Student: The target is a MafI family immunity protein from Bacteroidota: MFNTKLKSSINEIITKASLFGLPQKDVDIAYEYINYNEHGLAIKHIADQLFEFDIKIDEPFYHSIISIADKMTMEKIQLDFLKNLVEE

The starting nanobody, numbered sequentially like the target, is: QVQLQESGGGLVQAGGSLRLSCAGSGRTFDIRRMAWFRQAPGKEREFVSSISWSGSRTVYRDSVKGRFTIARDNAANAVYLQMNSLKPEDTAVYYCAALLRVDNELYWGQGTQVTVSS

Predicted structure:
């Protein structure tokens, strides 16, 4: 059951991204990355597309992304730009 | 610790309308967004629409824009989905979801069936 909890957490992040307005095409791309166990690419894609489309998010969602990135040993600095999207 | 209950589903002819309701109970004052998702047989669950607690930010899946309207009644702790110009491809179980401030978790209702016949 390698990374079952991690995969579940990332799937929830993808679902939440759609609630904030991430286009369905990008939601589908992120799910496809998860299907191939490319967890880092899924998170990076979501973050990049949220920024590209200037999709406003809130602080709890931002922190959930940072938390999962930390668990995957991704450098948090690569995702700090998401803080500029926090509005609520 | 939020419970969500959908209602308003049913059978309708193509071109018709339905109004879905989702009533929340429990710690409903912590809700920051409400949403509708749907799942057709044999398909993945997909996003339909969402609304912020203030009602100022609404989001729609492209295929429902102009046909569906989401609205929130904060006093009733409820969200509604007005579905117009229904098509057979809108046939699905519709789920209400709530995103809370404190635990950042999605809470799901049990779903309500919408069937659109040609």
């Amino acid at each position: 059951m390698f990374n079952t909890k991690l995969k579940s957490s990332i799937n929830e992040i993808i679902t939440k991204a759609s609630l904030f307005g991430l286009p369905q095409k990008d939601v589908d791309i992120a799910y496809e990355y998860i299907n191939y166990n490319e967890h880092g690419l899924a998170i990076k894609h979501i973050a990049d597309q949220l920024f590209e489309f200037d999709i406003k998010i809130d602080e709890p969602f931002y922190h959930s992304i940072i938390s999962i990135a930390d668990k995957m040993t991704m450098e948090k600095i690569q995702l700090d730009f998401l803080k500029n999207l926090v509005e609520e | 610790q939020v419970q969500l209950q959908e209602s308003g589903g049913g059978l309708v002819q193509a071109g018709g309308s339905l109004r879905l309701s989702c009533a929340g109970s429990g710690r409903t004052f912590d809700i920051r967004r409400m949403a509708w998702f749907r799942q057709a047989p044999g398909k993945e669950r997909e996003f339909v629409s969402s609304i912020s607690w203030s009602g100022s930010r609404t989001v729609y899946r492209d295929s429902v824009k102009g046909r569906f309207t989401i609205a929130r009644d904060n006093a009733a702790n409820a969200v509604y989905l007005q579905m117009n110009s229904l098509k057979p491809e809108d046939t699905a179980v519709y789920y209400c979801a709530a995103l809370l401030r404190v635990d950042n978790e999605l809470y799901w209702g049990q779903g309500t069936q919408v069937t659109v016949s040609s």

Tutor: All structures here, and all verdicts on whether a mutation helps or hurts binding, are computed rather than measured.

Student: What happens with glutamine in place of the binder's Arg32? This CDR1 arginine rests against the target's Asp58 and Pro60, forming a salt bridge with the aspartate.

Tutor: That is predicted to weaken binding, so the starting sequence remains the working design. No reliable pose emerges. Neutral glutamine cannot form the salt bridge, but whether that is the cause is unclear.

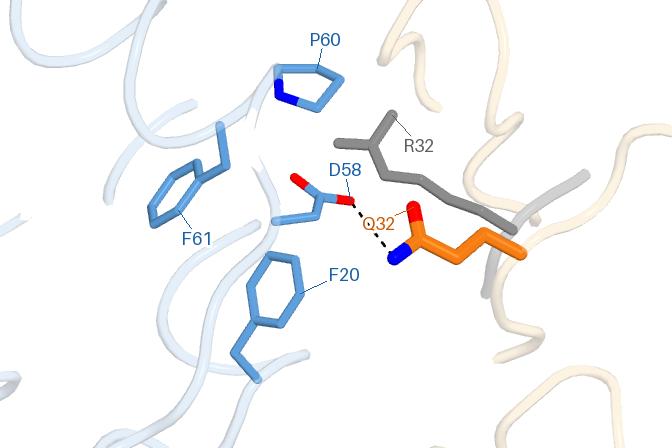
Glutamine (new, orange) in place of Arg32 (old, gray), near the target's Asp58 and Pro60 (blue). Throughout, dashed lines are the polar contacts of just the one model drawn; the text goes by what most predictions agree on, which may be fewer bonds.

Student: What about serine in place of Phe29 and isoleucine in place of Arg33, both in CDR1? Phe29 has no lasting contact; Arg33 touches the target's Phe20 and hydrogen-bonds to its Leu19 backbone.

Tutor: The pair is predicted to strengthen binding and becomes the working design. Ile33 lies against Leu19 and Phe20, and the binder's Leu99 now reaches Leu19, though a few other contacts go. A nonpolar side chain plausibly suits this greasy patch, but Ser29, despite making no steady contact, may also contribute.

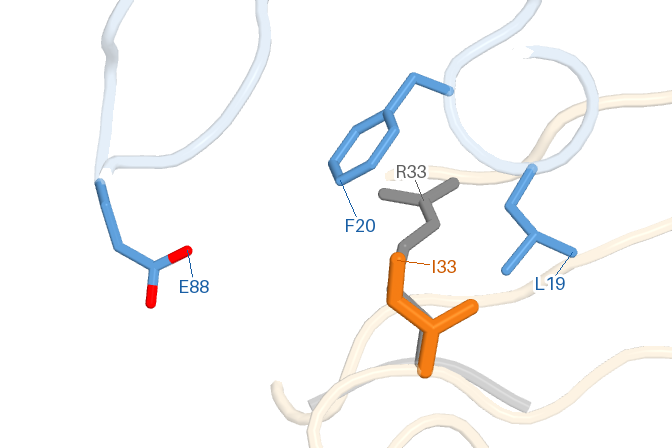
Isoleucine in place of Arg33, with the target's Leu19 and Phe20.

Student: And leucine in place of Arg32, with alanine in place of Val59? Arg32 still meets Asp58 and Pro60, while Val59, in CDR2, sits against the target's Gly21.

Tutor: This design is predicted to bind much more weakly and is dropped. Without a dependable pose, the lost charge and the smaller side chain are both suspects.

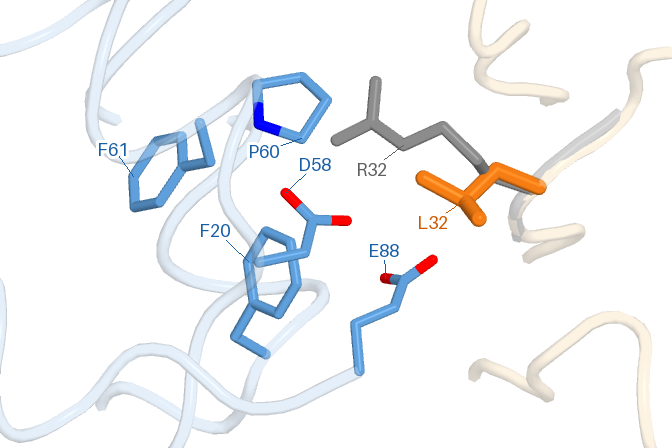
Leucine in place of Arg32, overlaid on the earlier pose near the target's Asp58 and Pro60.

Student: Suppose we put serine in place of Arg32 and lysine in place of Arg57. The latter, in CDR2, touches the target's Lys56 and hydrogen-bonds to the backbones of Lys56 and Phe20.

Tutor: Together they are predicted to boost binding, and both are kept. Ser32 only grazes Asp58, and Lys57 retains just the Phe20 bond. However, Leu99 gains Phe20, and the binder's Asn104 gains packing on the target's Lys16 and a hydrogen bond to its Ser64. CDR3 may be settling in better, and the salt bridge from position 32 appears dispensable.

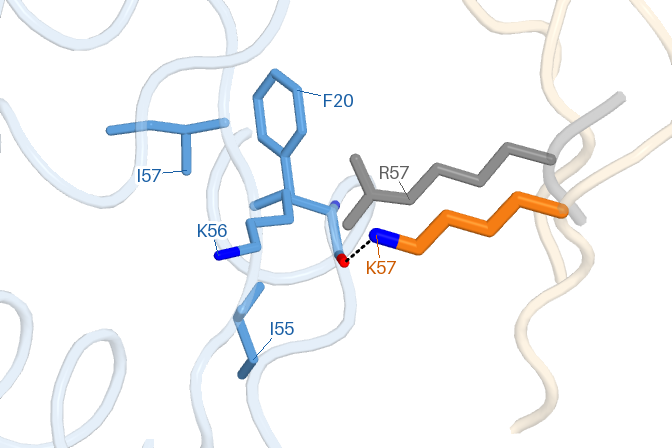
Lysine in place of Arg57, with the target's Phe20 and Lys56.

Student: How about serine in place of Asp30 in CDR1, plus aspartate in place of Leu100 and proline in place of Val102 in CDR3? None steadily touches the target.

Tutor: The combination is predicted to diminish binding and is set aside. The replacements make no lasting contacts either, so contacts don't explain it.

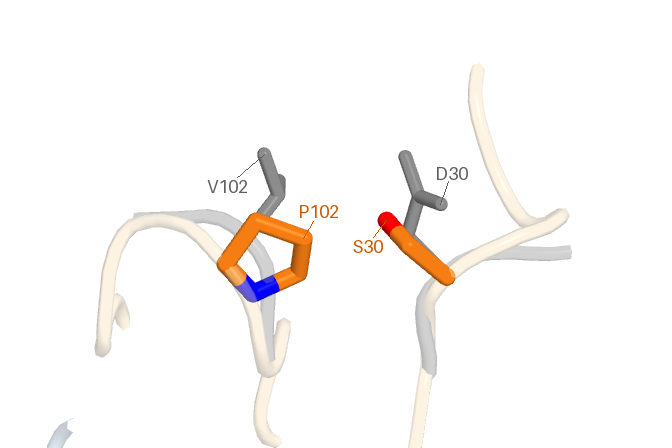
Proline in place of Val102 and serine in place of Asp30, with no target residue close enough to show.

Student: Take aspartate in place of Leu100 and proline in place of Val102 again, now with threonine in place of Asp103, which also lacks steady contact.

Tutor: This set is predicted to be helpful and joins the working design. None of the three engages the target, but neighboring Arg101 now packs against Asp58. Proline restricts the backbone, so loop shape may be involved. The contrast with the previous design could come from keeping Asp30, gaining Thr103, or both.

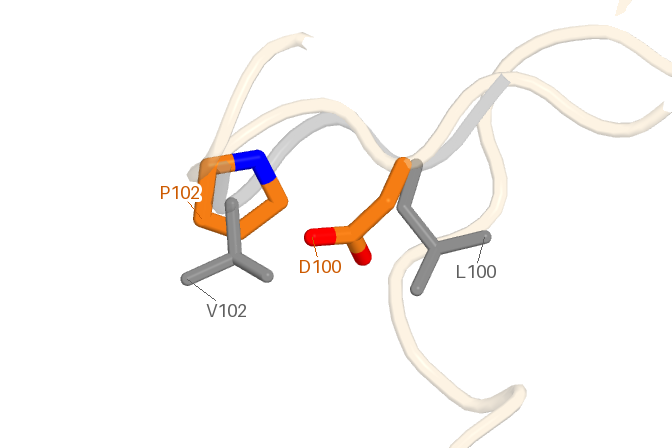
Proline in place of Val102 and aspartate in place of Leu100, with no target residue close enough to show.

Student: What of arginine in place of Leu99 and histidine in place of Arg101? Leu99 nestles against the target's Lys16, Leu19 and Phe20. Arg101 lies on Asp58 and Pro60 and forms a salt bridge with the target's Glu88.

Tutor: They are predicted to weaken binding sharply, so neither stays. The pose is uncertain, but a charge probably suits the Leu19 and Phe20 patch poorly, and histidine lacks arginine's reach.

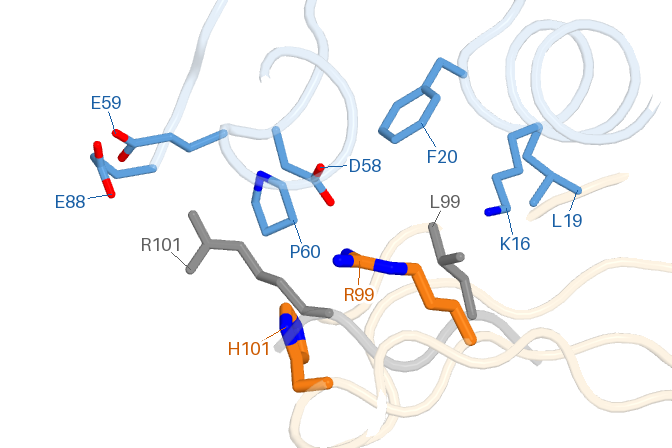
Arginine in place of Leu99 and histidine in place of Arg101, overlaid on the earlier pose near the target's Leu19, Phe20 and Asp58.

Student: And phenylalanine in place of Ser50, with lysine in place of Arg101? Ser50, in CDR2, touches Leu19 and hydrogen-bonds to its backbone.

Tutor: That pair is predicted to be very harmful and is discarded. No trustworthy pose results. Phenylalanine cannot make serine's hydrogen bond and may crowd Leu19, though the lysine could share the blame.

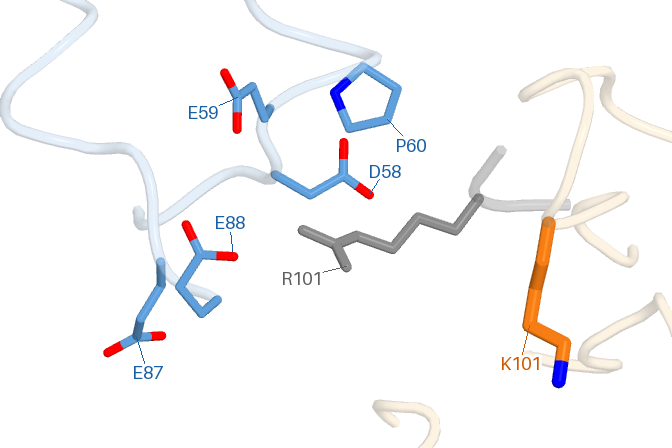
Lysine in place of Arg101, overlaid on the earlier pose near the target's Asp58, Pro60 and Glu88.

Student: What about lysine in place of Leu99 and glutamate in place of Asn104? Asn104 touches Lys16 and Pro60, and hydrogen-bonds to Ser64 and, through its own backbone, to Lys16.

Tutor: The result is predicted to bind far more weakly, and the working design stands. No clear placement is found. Lysine might repel Lys16, and glutamate's side chain cannot donate hydrogen bonds as asparagine's can.

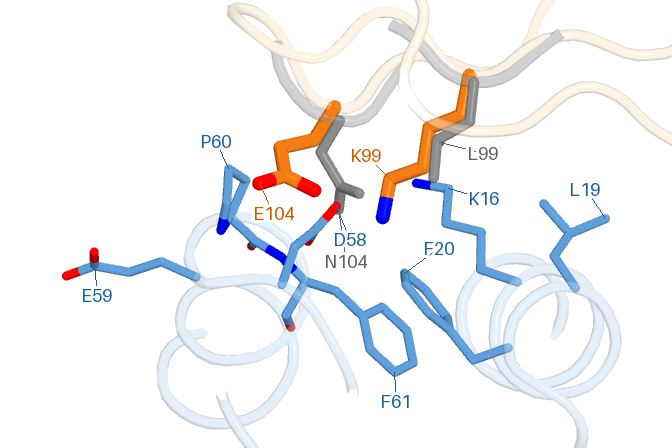
Lysine in place of Leu99 and glutamate in place of Asn104, overlaid on the earlier pose near the target's Lys16, Leu19 and Pro60.

Student: Consider arginine in place of Ser32, serine in place of Arg101 and isoleucine in place of Leu106. Ser32 brushes Asp58, Arg101 reaches Asp58, Pro60 and Glu88, and Leu106, in CDR3, leans on Lys16.

Tutor: These are predicted to diminish binding greatly and are not adopted. Arg32 merely skims the target's Asp58 and Glu87, while Ile106 touches Thr15, Lys16 and Leu19. Ser101 hydrogen-bonds to Asp58 but loses Pro60 and Glu88, which may outweigh those gains.

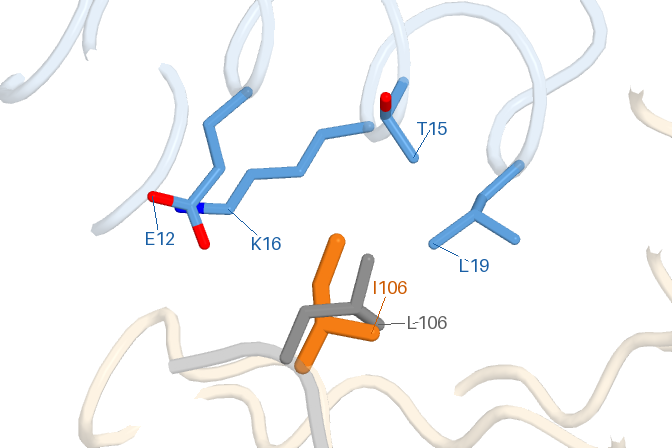
Isoleucine in place of Leu106, with the target's Thr15, Lys16 and Leu19.

Student: How does isoleucine in place of Val59, beside Gly21, fare with glutamate in place of Leu99, beside Lys16, Leu19 and Phe20?

Tutor: The pair is predicted to weaken binding severely and is rejected. The pose is unreliable. Glutamate could in principle pair with Lys16, but burying its charge may cost more; isoleucine's part is unknown.

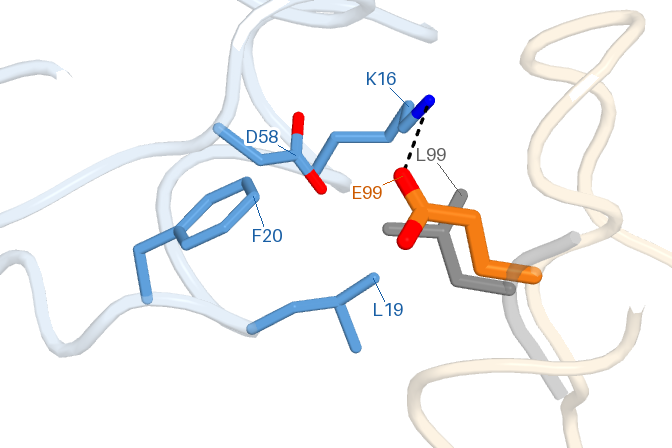
Glutamate in place of Leu99, with the target's Lys16, Leu19 and Phe20.

Student: What about aspartate in place of Ser52, a CDR2 residue with no steady target contact?

Tutor: This mutation is predicted to strengthen binding and is carried forward. Asp52 makes no steady contact either, so any explanation, such as a better-organized CDR2, is a guess.

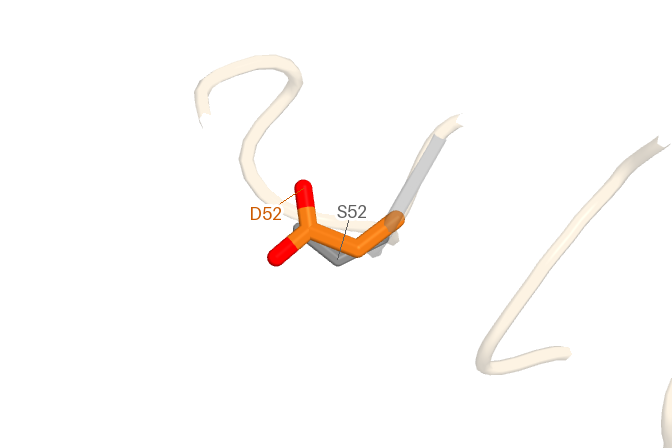
Aspartate in place of Ser52, with no target residue close enough to show.

Student: And alanine in place of Ser32, which hardly touches Asp58?

Tutor: It is predicted to be very harmful, so serine stays. Alanine grazes Asp58 too, but Lys57 loses its bond to the Phe20 backbone. The serine hydroxyl may help position the binder's loops.

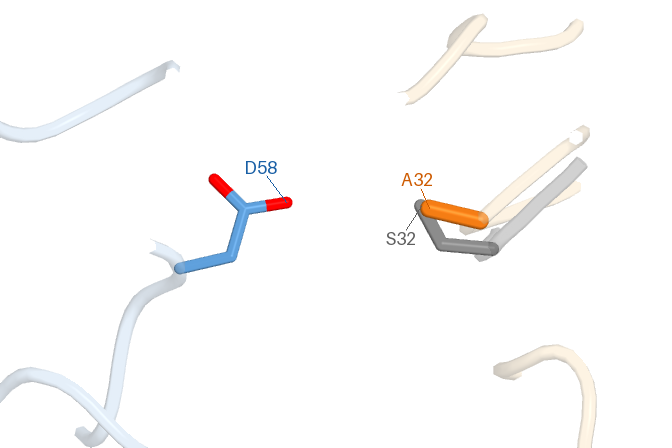
Alanine in place of Ser32, with the target's Asp58.

Student: What about phenylalanine in place of Ile33 and glutamate in place of Ala35? Ile33 covers Leu19 and Phe20; Ala35, also in CDR1, just reaches Leu19.

Tutor: That design is predicted to bind much more weakly and is abandoned. No convincing pose appears. The ring may be too bulky, or the charge unwelcome beside Leu19.

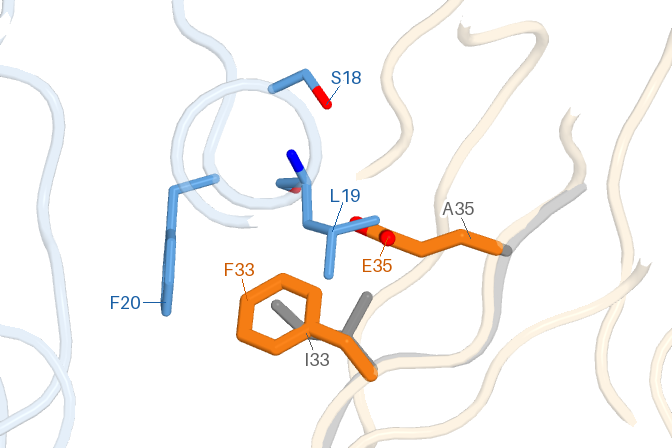
Phenylalanine in place of Ile33 and glutamate in place of Ala35, overlaid on the earlier pose near the target's Leu19 and Phe20.

Student: What does asparagine in place of Leu99 do alone, where leucine meets Lys16, Leu19 and Phe20?

Tutor: It is predicted to diminish binding steeply, so leucine remains. Asn99 still touches Leu19, and it and Asn104 each gain a hydrogen bond to Lys16. But position 99 loses its packing on Lys16 and Phe20, Asn104 stops packing on Lys16, and Lys57 loses its Phe20 bond. Nonpolar contact seems worth more here than added hydrogen bonds.

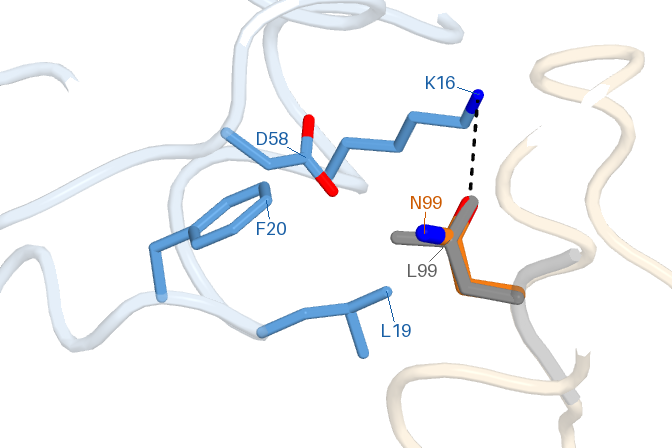
Asparagine in place of Leu99, with the target's Lys16, Leu19 and Phe20.

Student: And alanine in place of Val59, against Gly21, with tyrosine in place of Leu106, against Lys16?

Tutor: They are predicted to weaken binding substantially, leaving the working design unchanged. With no credible pose, I can only suggest that alanine leaves a gap or tyrosine crowds the target's helix.

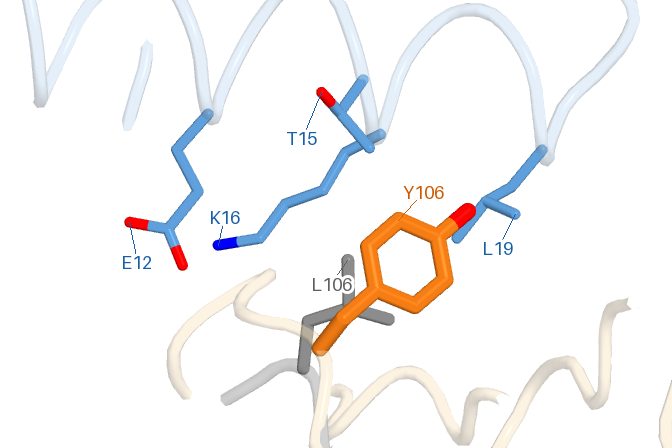
Tyrosine in place of Leu106, overlaid on the earlier pose near the target's Thr15, Lys16 and Leu19.

Student: Which design is best overall?

Tutor: The one that adds Asp52 to the retained Ser29, Ser32, Ile33, Lys57, Asp100, Pro102 and Thr103. It has a confidently modelled interface and is predicted to bind far more tightly than the start: QVQLQESGGGLVQAGGSLRLSCAGSGRTSDISIMAWFRQAPGKEREFVSSIDWSGSKTVYRDSVKGRFTIARDNAANAVYLQMNSLKPEDTAVYYCAALDRPTNELYWGQGTQVTVSS

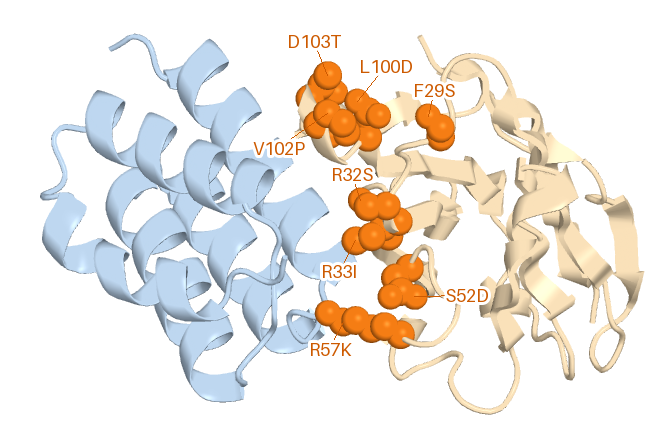
The final complex, with the target pale blue, the binder pale orange and side chains that differ from the start as orange spheres.

Student: So what does this target want from a binder?

Tutor: The predictions favor nonpolar cover for its Leu19 and Phe20 from the binder's Ile33 and Leu99, with framework Phe37 and Phe47 also on Leu19. Small, polar Ser50 and long Lys57 hydrogen-bond to that patch's backbone. Around it, Val59 meets Gly21, Leu106 meets Lys16, framework Trp108 meets Thr15, and framework Arg61 bonds to Gln24. Arg101 stretches over Asp58 and Pro60, while Asn104's amide and backbone help link Lys16, Pro60 and Ser64.

The predictions also favor serine over alanine at 32 and aspartate over serine at 52, despite little or no direct contact. They argue most clearly against a polar or charged residue at 99. Aromatic rings at 33, 50 or 106, a charge at 35 or 104, and replacements for Val59 or Arg101 also look risky, though each appears only alongside other mutations.